A minibinder against an Acinetobacter DJ-1/PfpI family protein

The surface in question, on a DJ-1/PfpI family protein from Acinetobacter, consists of two helical stretches and a neighbouring loop. One stretch presents acidic and polar side chains, while the other is richer in leucine. A 78-residue minibinder lays its β-sheet across both.

Target sequence: MPKTIGLLIQNNICADDYFSISQALSEAGHRLCHLSACPQTTSYRLHNSHIKIDAHLHEIKLHALDSLLLFNDNPHPQVHSFVQCIANAYKPIFSLSYATPILVAAQVAHGRRLTADPQYRGMLQAAHAVYLNQAVVNDHNLYISQQSPTALAEFLHTMLKVLHSA

Starting binder: SVKTELDEELPSKEAAKELIDFIKKEADKVSKEYEREDEDGKVSYILLFKKDGIRYLLQAKGKDGEISALLQSFDIDN

Predicted structure:
Amino acid sequence: MPKTIGLLIQNNICADDYFSISQALSEAGHRLCHLSACPQTTSYRLHNSHIKIDAHLHEIKLHALDSLLLFNDNPHPQVHSFVQCIANAYKPIFSLSYATPILVAAQVAHGRRLTADPQYRGMLQAAHAVYLNQAVVNDHNLYISQQSPTALAEFLHTMLKVLHSA
Amino acid sequence: SVKTELDEELPSKEAAKELIDFIKKEADKVSKEYEREDEDGKVSYILLFKKDGIRYLLQAKGKDGEISALLQSFDIDN
């Protein structure tokens, strides 16, 4: 069954990740919703392309999204509040290797089995998450996290399986 | 599951492009082709494609002399 995945777009996302994941999700029949925390931004440049923003965090309704994909860390309190709302609605959150600190800032990492870039292991442990040294960790189909950019195929495979079974 | 189909070092940017061109000729569908080069001459080539009902991801990254090519297949069956 098709799912709607919110993609949080910002200036510092990895183009390799975006183009691979967005294409694979679309080919699987899923709908992408490009989100921005910046209410006046209508598009982002990424390499030789522009990503048009579909909705802003202040206006999007949670029921419009089935899940959320996080590409990188983000310091905006509005992002942290939004992620907390998604988590409290028991919708899957997919976190690439540098995005996992958002889960700590959103206060939703406690008791969760997670991975991330190794530089964040201490932060996650201090937030009472269980850090696992694995390429991808799937915690109950609610938190899917990636350890390294080299685990892109593993992360994408896990995303598609979680979305299929949801 | 994800399977490694190819994991090798390529001698040049040209060799990586030759591999990509070969795959594009043999693929049933090229879903996405993407390339970038940073200021240091480090390249990243991404090819997402399908053949015989199987999905593949090629990642070829590095500089001339040290381009790591990783080809993986994955099955999205129910």
């Amino acid at each position: 069954m098709p799912k709607t995945i919110g993609l949080l777009i910002q200036n510092n996302i990895c183009a390799d990740d975006y183009f691979s994941i967005s294409q694979a999700l679309s080919e699987a029949g899923h709908r992408l919703c490009h989100l921005s925390a910046c209410p006046q931004t209508t598009s982002y440049r990424l390499h030789n392309s522009h990503i048009k923003i579909d909705a802003h965090l202040h206006e999007i309704k949670l029921h419009a999204l089935d899940s959320l994909l996080l590409f990188n860390d983000n310091p905006h309190p509005q992002v942290h509040s939004f992620v907390q709302c998604i988590a409290n609605a028991y919708k899957p959150i997919f976190s690439l290797s540098y995005a996992t600190p958002i889960l700590v800032a959103a206060q939703v990492a406690h008791g969760r089995r997670l991975t991330a870039d190794p530089q964040y292991r201490g932060m996650l442990q201090a937030a009472h998450a269980v850090y696992l040294n694995q390429a991808v960790v799937n915690d109950h189909n609610l938190y899917i996290s990636q350890q390294s950019p080299t685990a892109l195929a593993e992360f994408l495979h896990t995303m598609l399986k979680v979305l299929h079974s949801a | 599951s994800v399977k490694t189909e190819l994991d090798e070092e390529l001698p040049s940017k040209e060799a990586a492009k030759e591999l990509i061109d070969f795959i594009k000729k043999e693929a049933d569908k090229v879903s996405k082709e993407y390339e970038r080069e940073d200021e240091d001459g480090k390249v990243s080539y991404i090819l997402l494609f399908k053949k015989d009902g199987i999905r593949y991801l090629l990642q070829a990254k590095g500089k001339d002399g040290e381009i790591s090519a990783l080809l993986q297949s994955f099955d999205i069956d129910n």

On the target, the first stretch carries Asp16, Phe19, Gln23 and Glu27, the second carries Leu152, Ala153, Leu156, His157 and Leu160, and the loop supplies His47. All structures and outcomes here are computed predictions, not laboratory measurements. Each mutant is compared with the template, meaning the best design so far.

We begin with Lys61→Ile, on binder strand 4, where the lysine forms a salt bridge with target Asp16. If the binder takes on this edit, its engagement is predicted to be severely impaired. The mutant cannot be placed reliably on the target. Isoleucine is short and uncharged, so the likely cost is leaving that carboxylate without its partner.

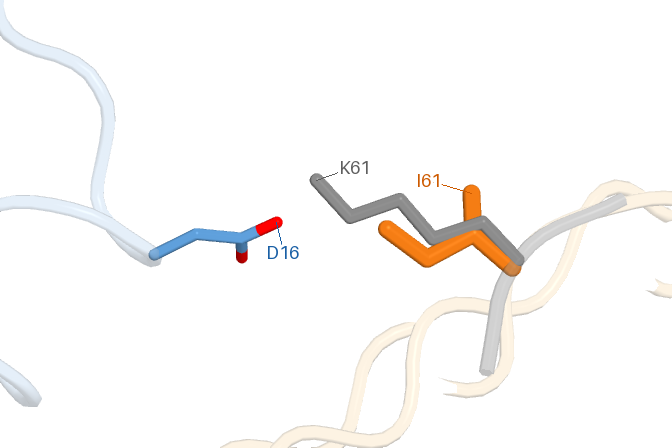
Lys61→Ile is overlaid on the template's pose near target Asp16, with the old side chain gray, the new one orange and the target blue. In every panel, a dashed line is a polar contact in that particular model; the text goes by what most predictions agree on, which may be fewer bonds.

In Glu37→Pro + Arg55→Tyr, the loop glutamate has no lasting target contact, while the strand 4 arginine pairs with target Glu27. The predicted outcome is an improvement, and this becomes the template. Binder Tyr55 rests against target Leu160, which binder Phe74 now also reaches, although binder Arg36 loses its salt bridge to target Asp16. Covering the leucine with aromatic rings plausibly helps, but the proline, though it makes no steady contact, could contribute by stiffening its loop.

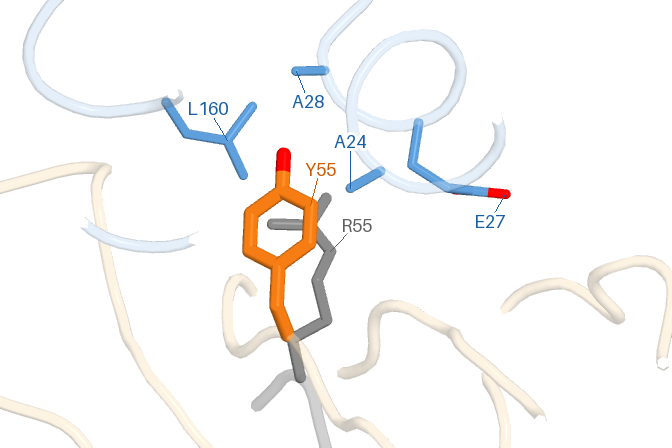
Arg55→Tyr is shown with target Ala24, Glu27, Ala28 and Leu160.

Ile46→Met + Lys50→Glu + Leu57→Glu + Gln59→Tyr alters strands 3 and 4. The isoleucine lies against target Asp16 and the leucine against Leu152 and Ala153, while the lysine and glutamine graze target Glu27 and Leu152, respectively. In predicted binding, the advantage goes heavily to the template. No dependable pose emerges. I suspect the new carboxylates, one facing a nonpolar patch and one near an acid, but the edits cannot be separated.

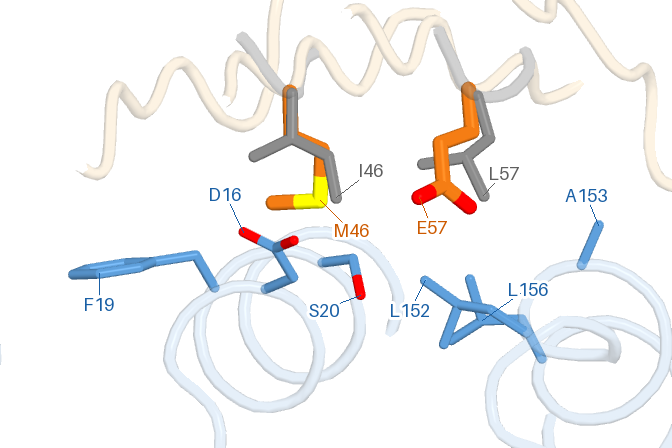
Leu57→Glu and Ile46→Met are overlaid on the template's pose, with target Asp16, Phe19, Leu152 and Ala153.

Lys32→Gly + Phe74→Trp replaces a strand 2 lysine that brushes target Gln23 and a strand 5 ring seated on target Leu156, His157 and Leu160. The pair is expected to leave the binder holding less tightly. The tryptophan contacts target Ala153, Leu156 and His157, but neither it nor binder Tyr55 now covers target Leu160, which may account for the loss.

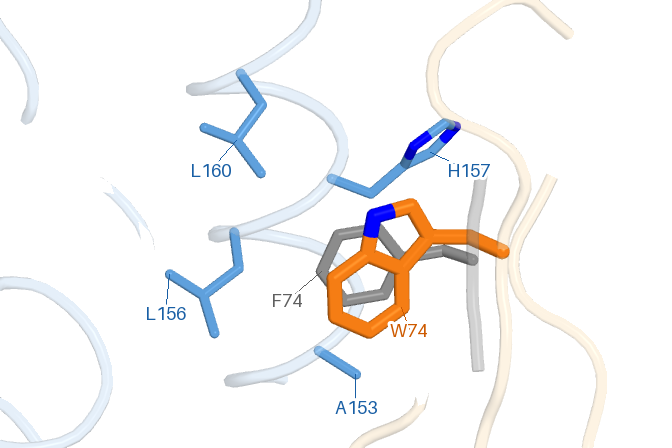
Phe74→Trp is shown with target Ala153, Leu156, His157 and Leu160.

Ser31→Val + Lys32→Gly combines the same glycine with an edit next door, where the serine hydrogen-bonds to target Glu27. Against the template, this mutant wins on predicted binding, and both edits are carried forward. The valine nestles against target Gln23 and Glu27, and that glutamate gains a salt bridge from binder Lys50 and packing from binder Tyr55. Valine suits a strand and can cover the aliphatic stems of polar residues, a reasonable explanation, though the glycine may share the credit.

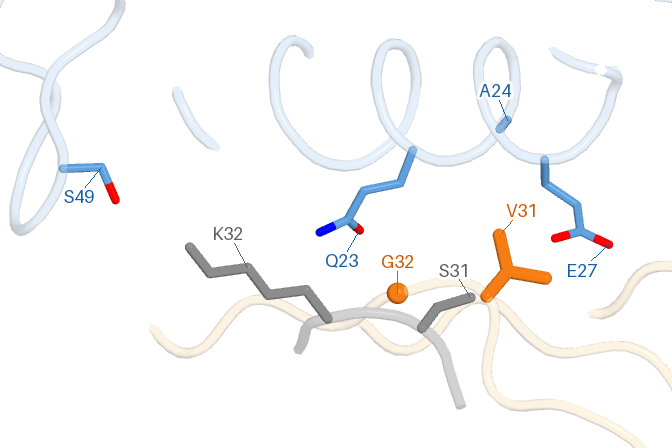
Ser31→Val and Lys32→Gly are shown with target Gln23, Ala24 and Glu27.

Next comes Phe74→Trp alone, again replacing the ring on target Leu156, His157 and Leu160. Carrying it, the modelled complex appears far less stable than the template. The indole trades target Leu160 for Ala153, and binder Asp75 loses its backbone hydrogen bond to target His157. In this background, the larger ring seems to fit at its neighbour's expense.

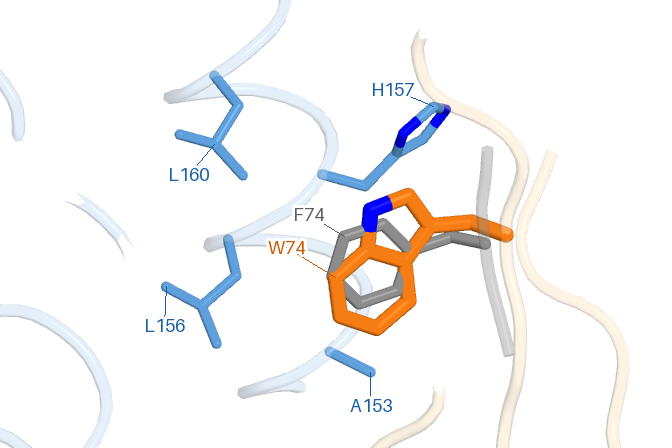
Phe74→Trp is drawn beside target Ala153, Leu156, His157 and Leu160.

Val2→Pro + Pro37→Arg changes two loop residues: the valine contacts target Ala153, Glu154 and His157, and the proline skims target His47 and Asn48. With these edits, engagement is expected to be impaired. Binder Pro2 no longer reaches target His157, and the arginine only grazes His47. Either the lost packing or a looser loop could be responsible.

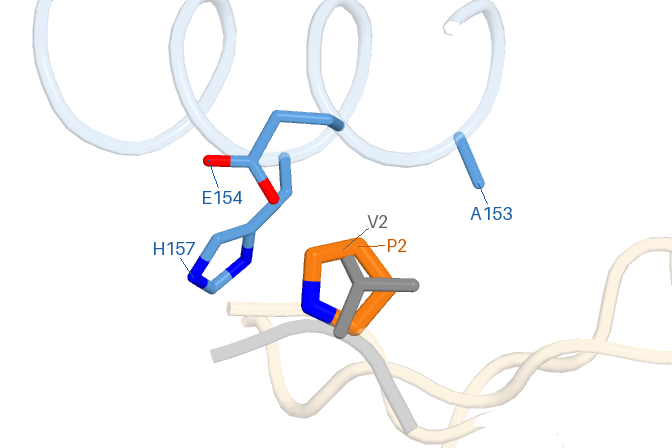
Val2→Pro is shown with target Ala153, Glu154 and His157.

Tyr34→Arg removes a strand 2 ring that spreads over target Ala15, Asp16, Phe19 and His47. The computed outcome is a large loss. The arginine keeps much of the packing, forms a salt bridge with target Asp16 and hydrogen-bonds to His47, but binder Lys50 lets go of target Glu27. New polar contacts apparently cannot replace the tyrosine's fit.

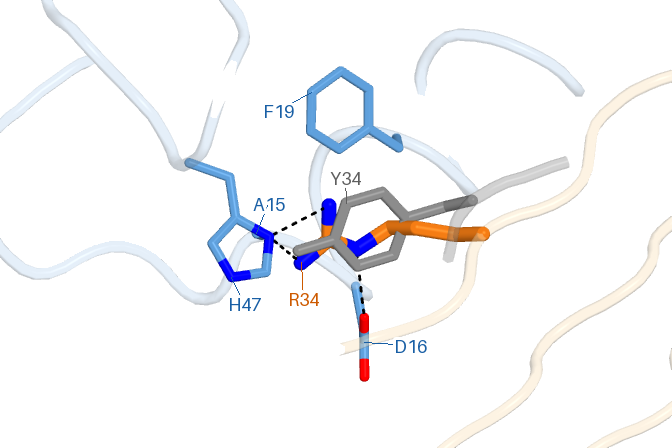
Tyr34→Arg is shown with target Ala15, Asp16, Phe19 and His47.

Val2→Lys + Val31→Asn replaces the valine on target Ala153, Glu154 and His157 and the valine on target Gln23 and Glu27. Set against the mutant, the template has a wide advantage in predicted binding. The mutant finds no convincing placement, perhaps because polar side chains now stand where compact nonpolar ones met each helical stretch.

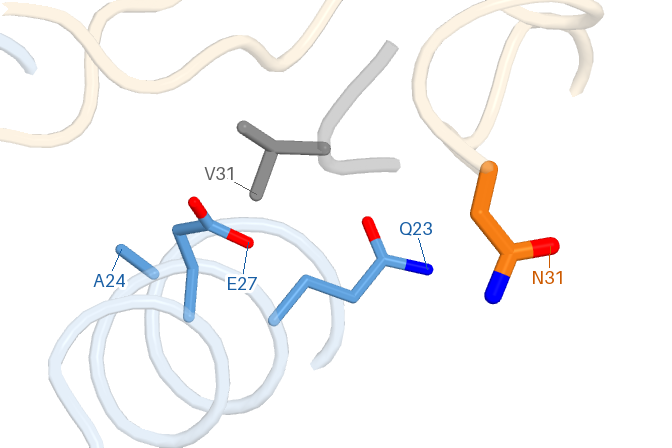
Val31→Asn is overlaid on the template's pose, with target Gln23, Ala24 and Glu27.

Val31→Met + Tyr34→His changes two strand 2 residues, the valine on target Gln23 and Glu27 and the tyrosine on target Ala15, Asp16, Phe19 and His47. The prediction leaves the binder holding much less tightly. Histidine retains the tyrosine's partners, but methionine misses target Gln23, and binder Lys50 and Tyr55 both leave target Glu27. Either edit might disturb how the sheet sits.

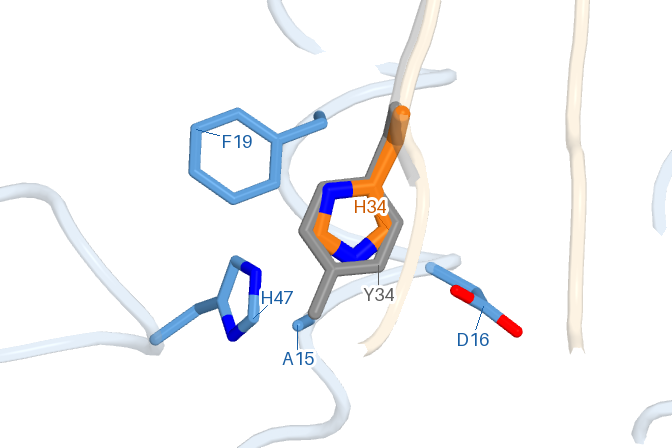
Tyr34→His is shown with target Ala15, Asp16, Phe19 and His47.

Gln59→Arg lengthens a strand 4 residue that only just reaches target Leu152. Against the template, it wins on computed binding and is kept. The arginine lies along that leucine and hydrogen-bonds to the backbone of target Pro149, with no contacts lost elsewhere. Its long stem and donor-rich tip seem well matched to a nonpolar side chain beside an available carbonyl.

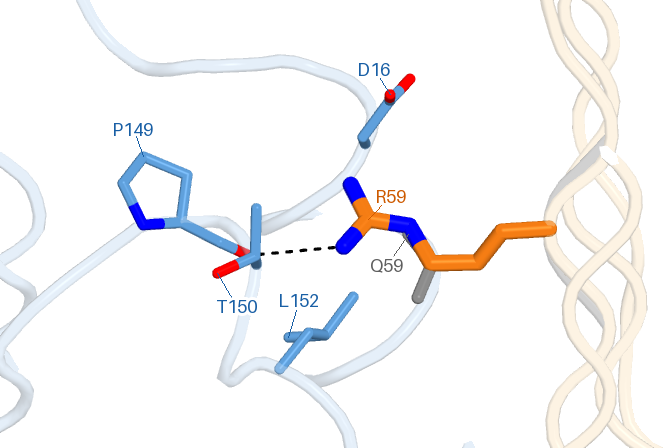
Gln59→Arg is shown with target Asp16, Pro149, Thr150 and Leu152.

In Glu9→Lys + Glu33→Ser, the first glutamate, on strand 1, has no persistent target contact, and the second, on strand 2, makes a backbone hydrogen bond to target Gln23. Carrying both edits, the modelled complex appears much less stable. The serine merely brushes that glutamine, and binder Lys50 loses its packing against target Glu27. These modest changes do not explain so large a drop.

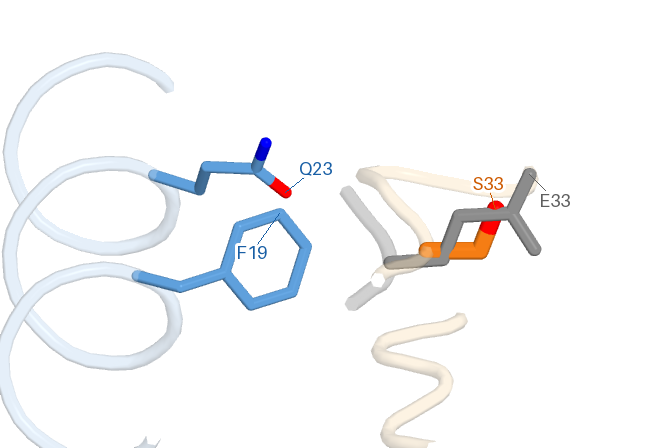
Glu33→Ser is shown with target Phe19 and Gln23.

Arg36→Met replaces a loop arginine that, in the current template, again forms a salt bridge with target Asp16. If the binder takes this edit, engagement is predicted to suffer. The methionine settles against target His47 instead, which in this setting seems a poor exchange for the charge pair.

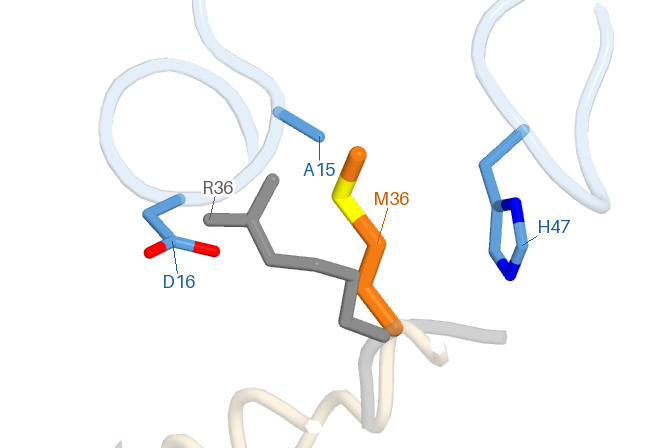
Arg36→Met is shown with target Ala15, Asp16 and His47.

Glu8→Lys + Arg36→Met replaces the same arginine and reverses a strand 1 charge that has no regular partner on the target. The predicted result is a large loss. Methionine again meets target His47, and binder Tyr55 also comes off target Leu160. The lysine makes no stable contact, so any added harm is presumably indirect.

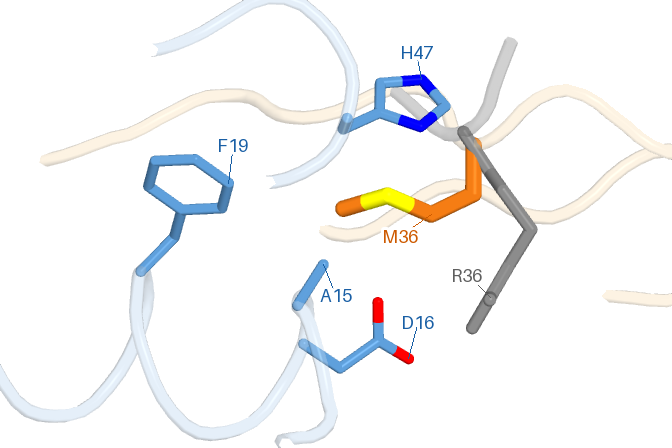
Arg36→Met is drawn beside target Ala15, Asp16, Phe19 and His47.

Tyr34→Trp + Asp75→Glu enlarges the ring on target Ala15, Phe19 and His47, along with a strand 5 residue whose backbone hydrogen-bonds to target His157. On modelled binding, the advantage lies strongly with the template. The glutamate keeps that bond and the tryptophan adds one to target Asp16, yet packing is lost at target Gln23, Glu27 and Leu160. The bulkier ring may gain locally while unseating the rest of the sheet, though it is not tested alone.

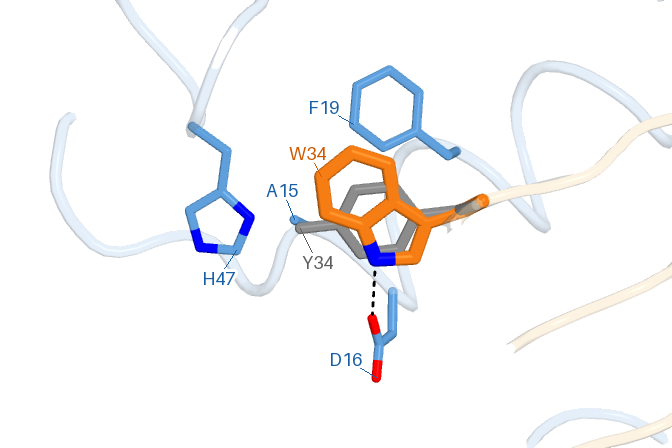
Tyr34→Trp is shown with target Ala15, Asp16, Phe19 and His47.

Arg36→Met + Ile54→Lys + Ala60→Ile + Phe74→Trp changes the arginine paired with target Asp16, two strand 4 residues without steady target contacts, and the ring on target Ala153, Leu156, His157 and Leu160. Against the template, the combination wins on predicted binding and takes its place. Methionine meets target His47 and tryptophan gives up Leu160, as before, but now binder Asp77 and Asn78 reach target His164 through packing and a backbone hydrogen bond. Since the methionine and tryptophan each lose alone, context evidently matters. Binder Lys54 and Ile60 remain off the interface and might adjust the sheet, but no single edit can be credited.

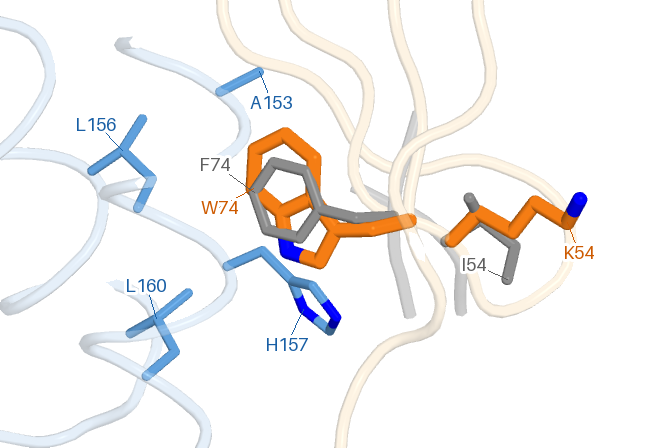
Phe74→Trp and Ile54→Lys are shown with target Ala153, Leu156, His157 and Leu160.

Pro37→Glu + Trp74→Tyr replaces the proline skimming target His47 and Asn48 and the indole on target Ala153, Leu156 and His157. The pair is expected to leave the binder holding far less tightly. The tyrosine contacts target His157 and Leu160, the glutamate grazes His47, and hydrogen bonds to target His47 and His164 disappear. Poorer coverage of the helix and a more flexible loop are both plausible causes.

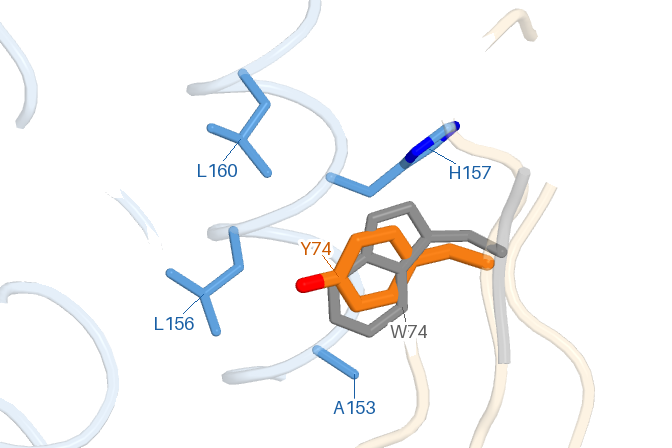
Trp74→Tyr is shown with target Ala153, Leu156, His157 and Leu160.

The best design overall therefore carries Ser31→Val + Lys32→Gly + Arg36→Met + Glu37→Pro + Ile54→Lys + Arg55→Tyr + Gln59→Arg + Ala60→Ile + Phe74→Trp. Its predicted binding is far better than the starting binder's, and its interface is modelled with confidence.

Final binder: SVKTELDEELPSKEAAKELIDFIKKEADKVVGEYEMPDEDGKVSYILLFKKDGKYYLLRIKGKDGEISALLQSWDIDN

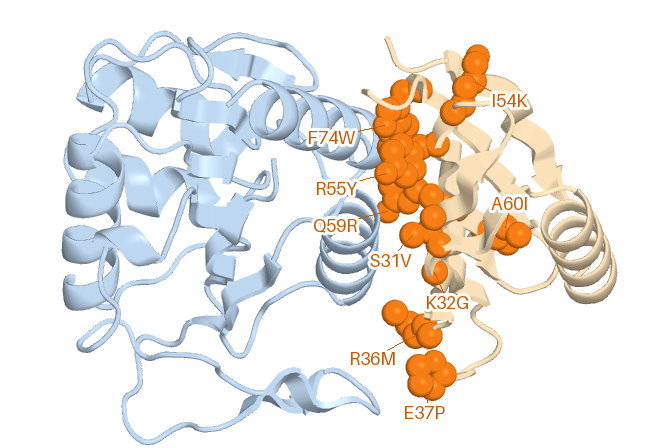
The whole final complex is shown with the target pale blue, the binder pale orange and side chains that differ from the start as orange spheres.

Over the target's acidic stretch, the predictions favor close packing flanked by positive charge. That means binder Tyr34 over target Ala15, Phe19 and His47, a compact valine at binder position 31, and binder Lys29 and Lys50 paired with target Glu27. Binder Lys61 is worth keeping, although its initial salt bridge is not among the final contacts. Over the other stretch they favor nonpolar and aromatic cover from binder Val2, Tyr55 and Leu57, with binder Arg59 reaching the target backbone. Binder position 74 suits phenylalanine, with tryptophan favored only alongside Met36, Lys54 and Ile60.

The predictions disfavor every tested replacement of binder Tyr34, even those that add polar contacts, as well as combinations that put acids at binder positions 50 and 57, polar residues at 2 and 31, or lysine at 8 or 9. Much of this evidence comes from grouped edits, so the favored side chains are best kept together.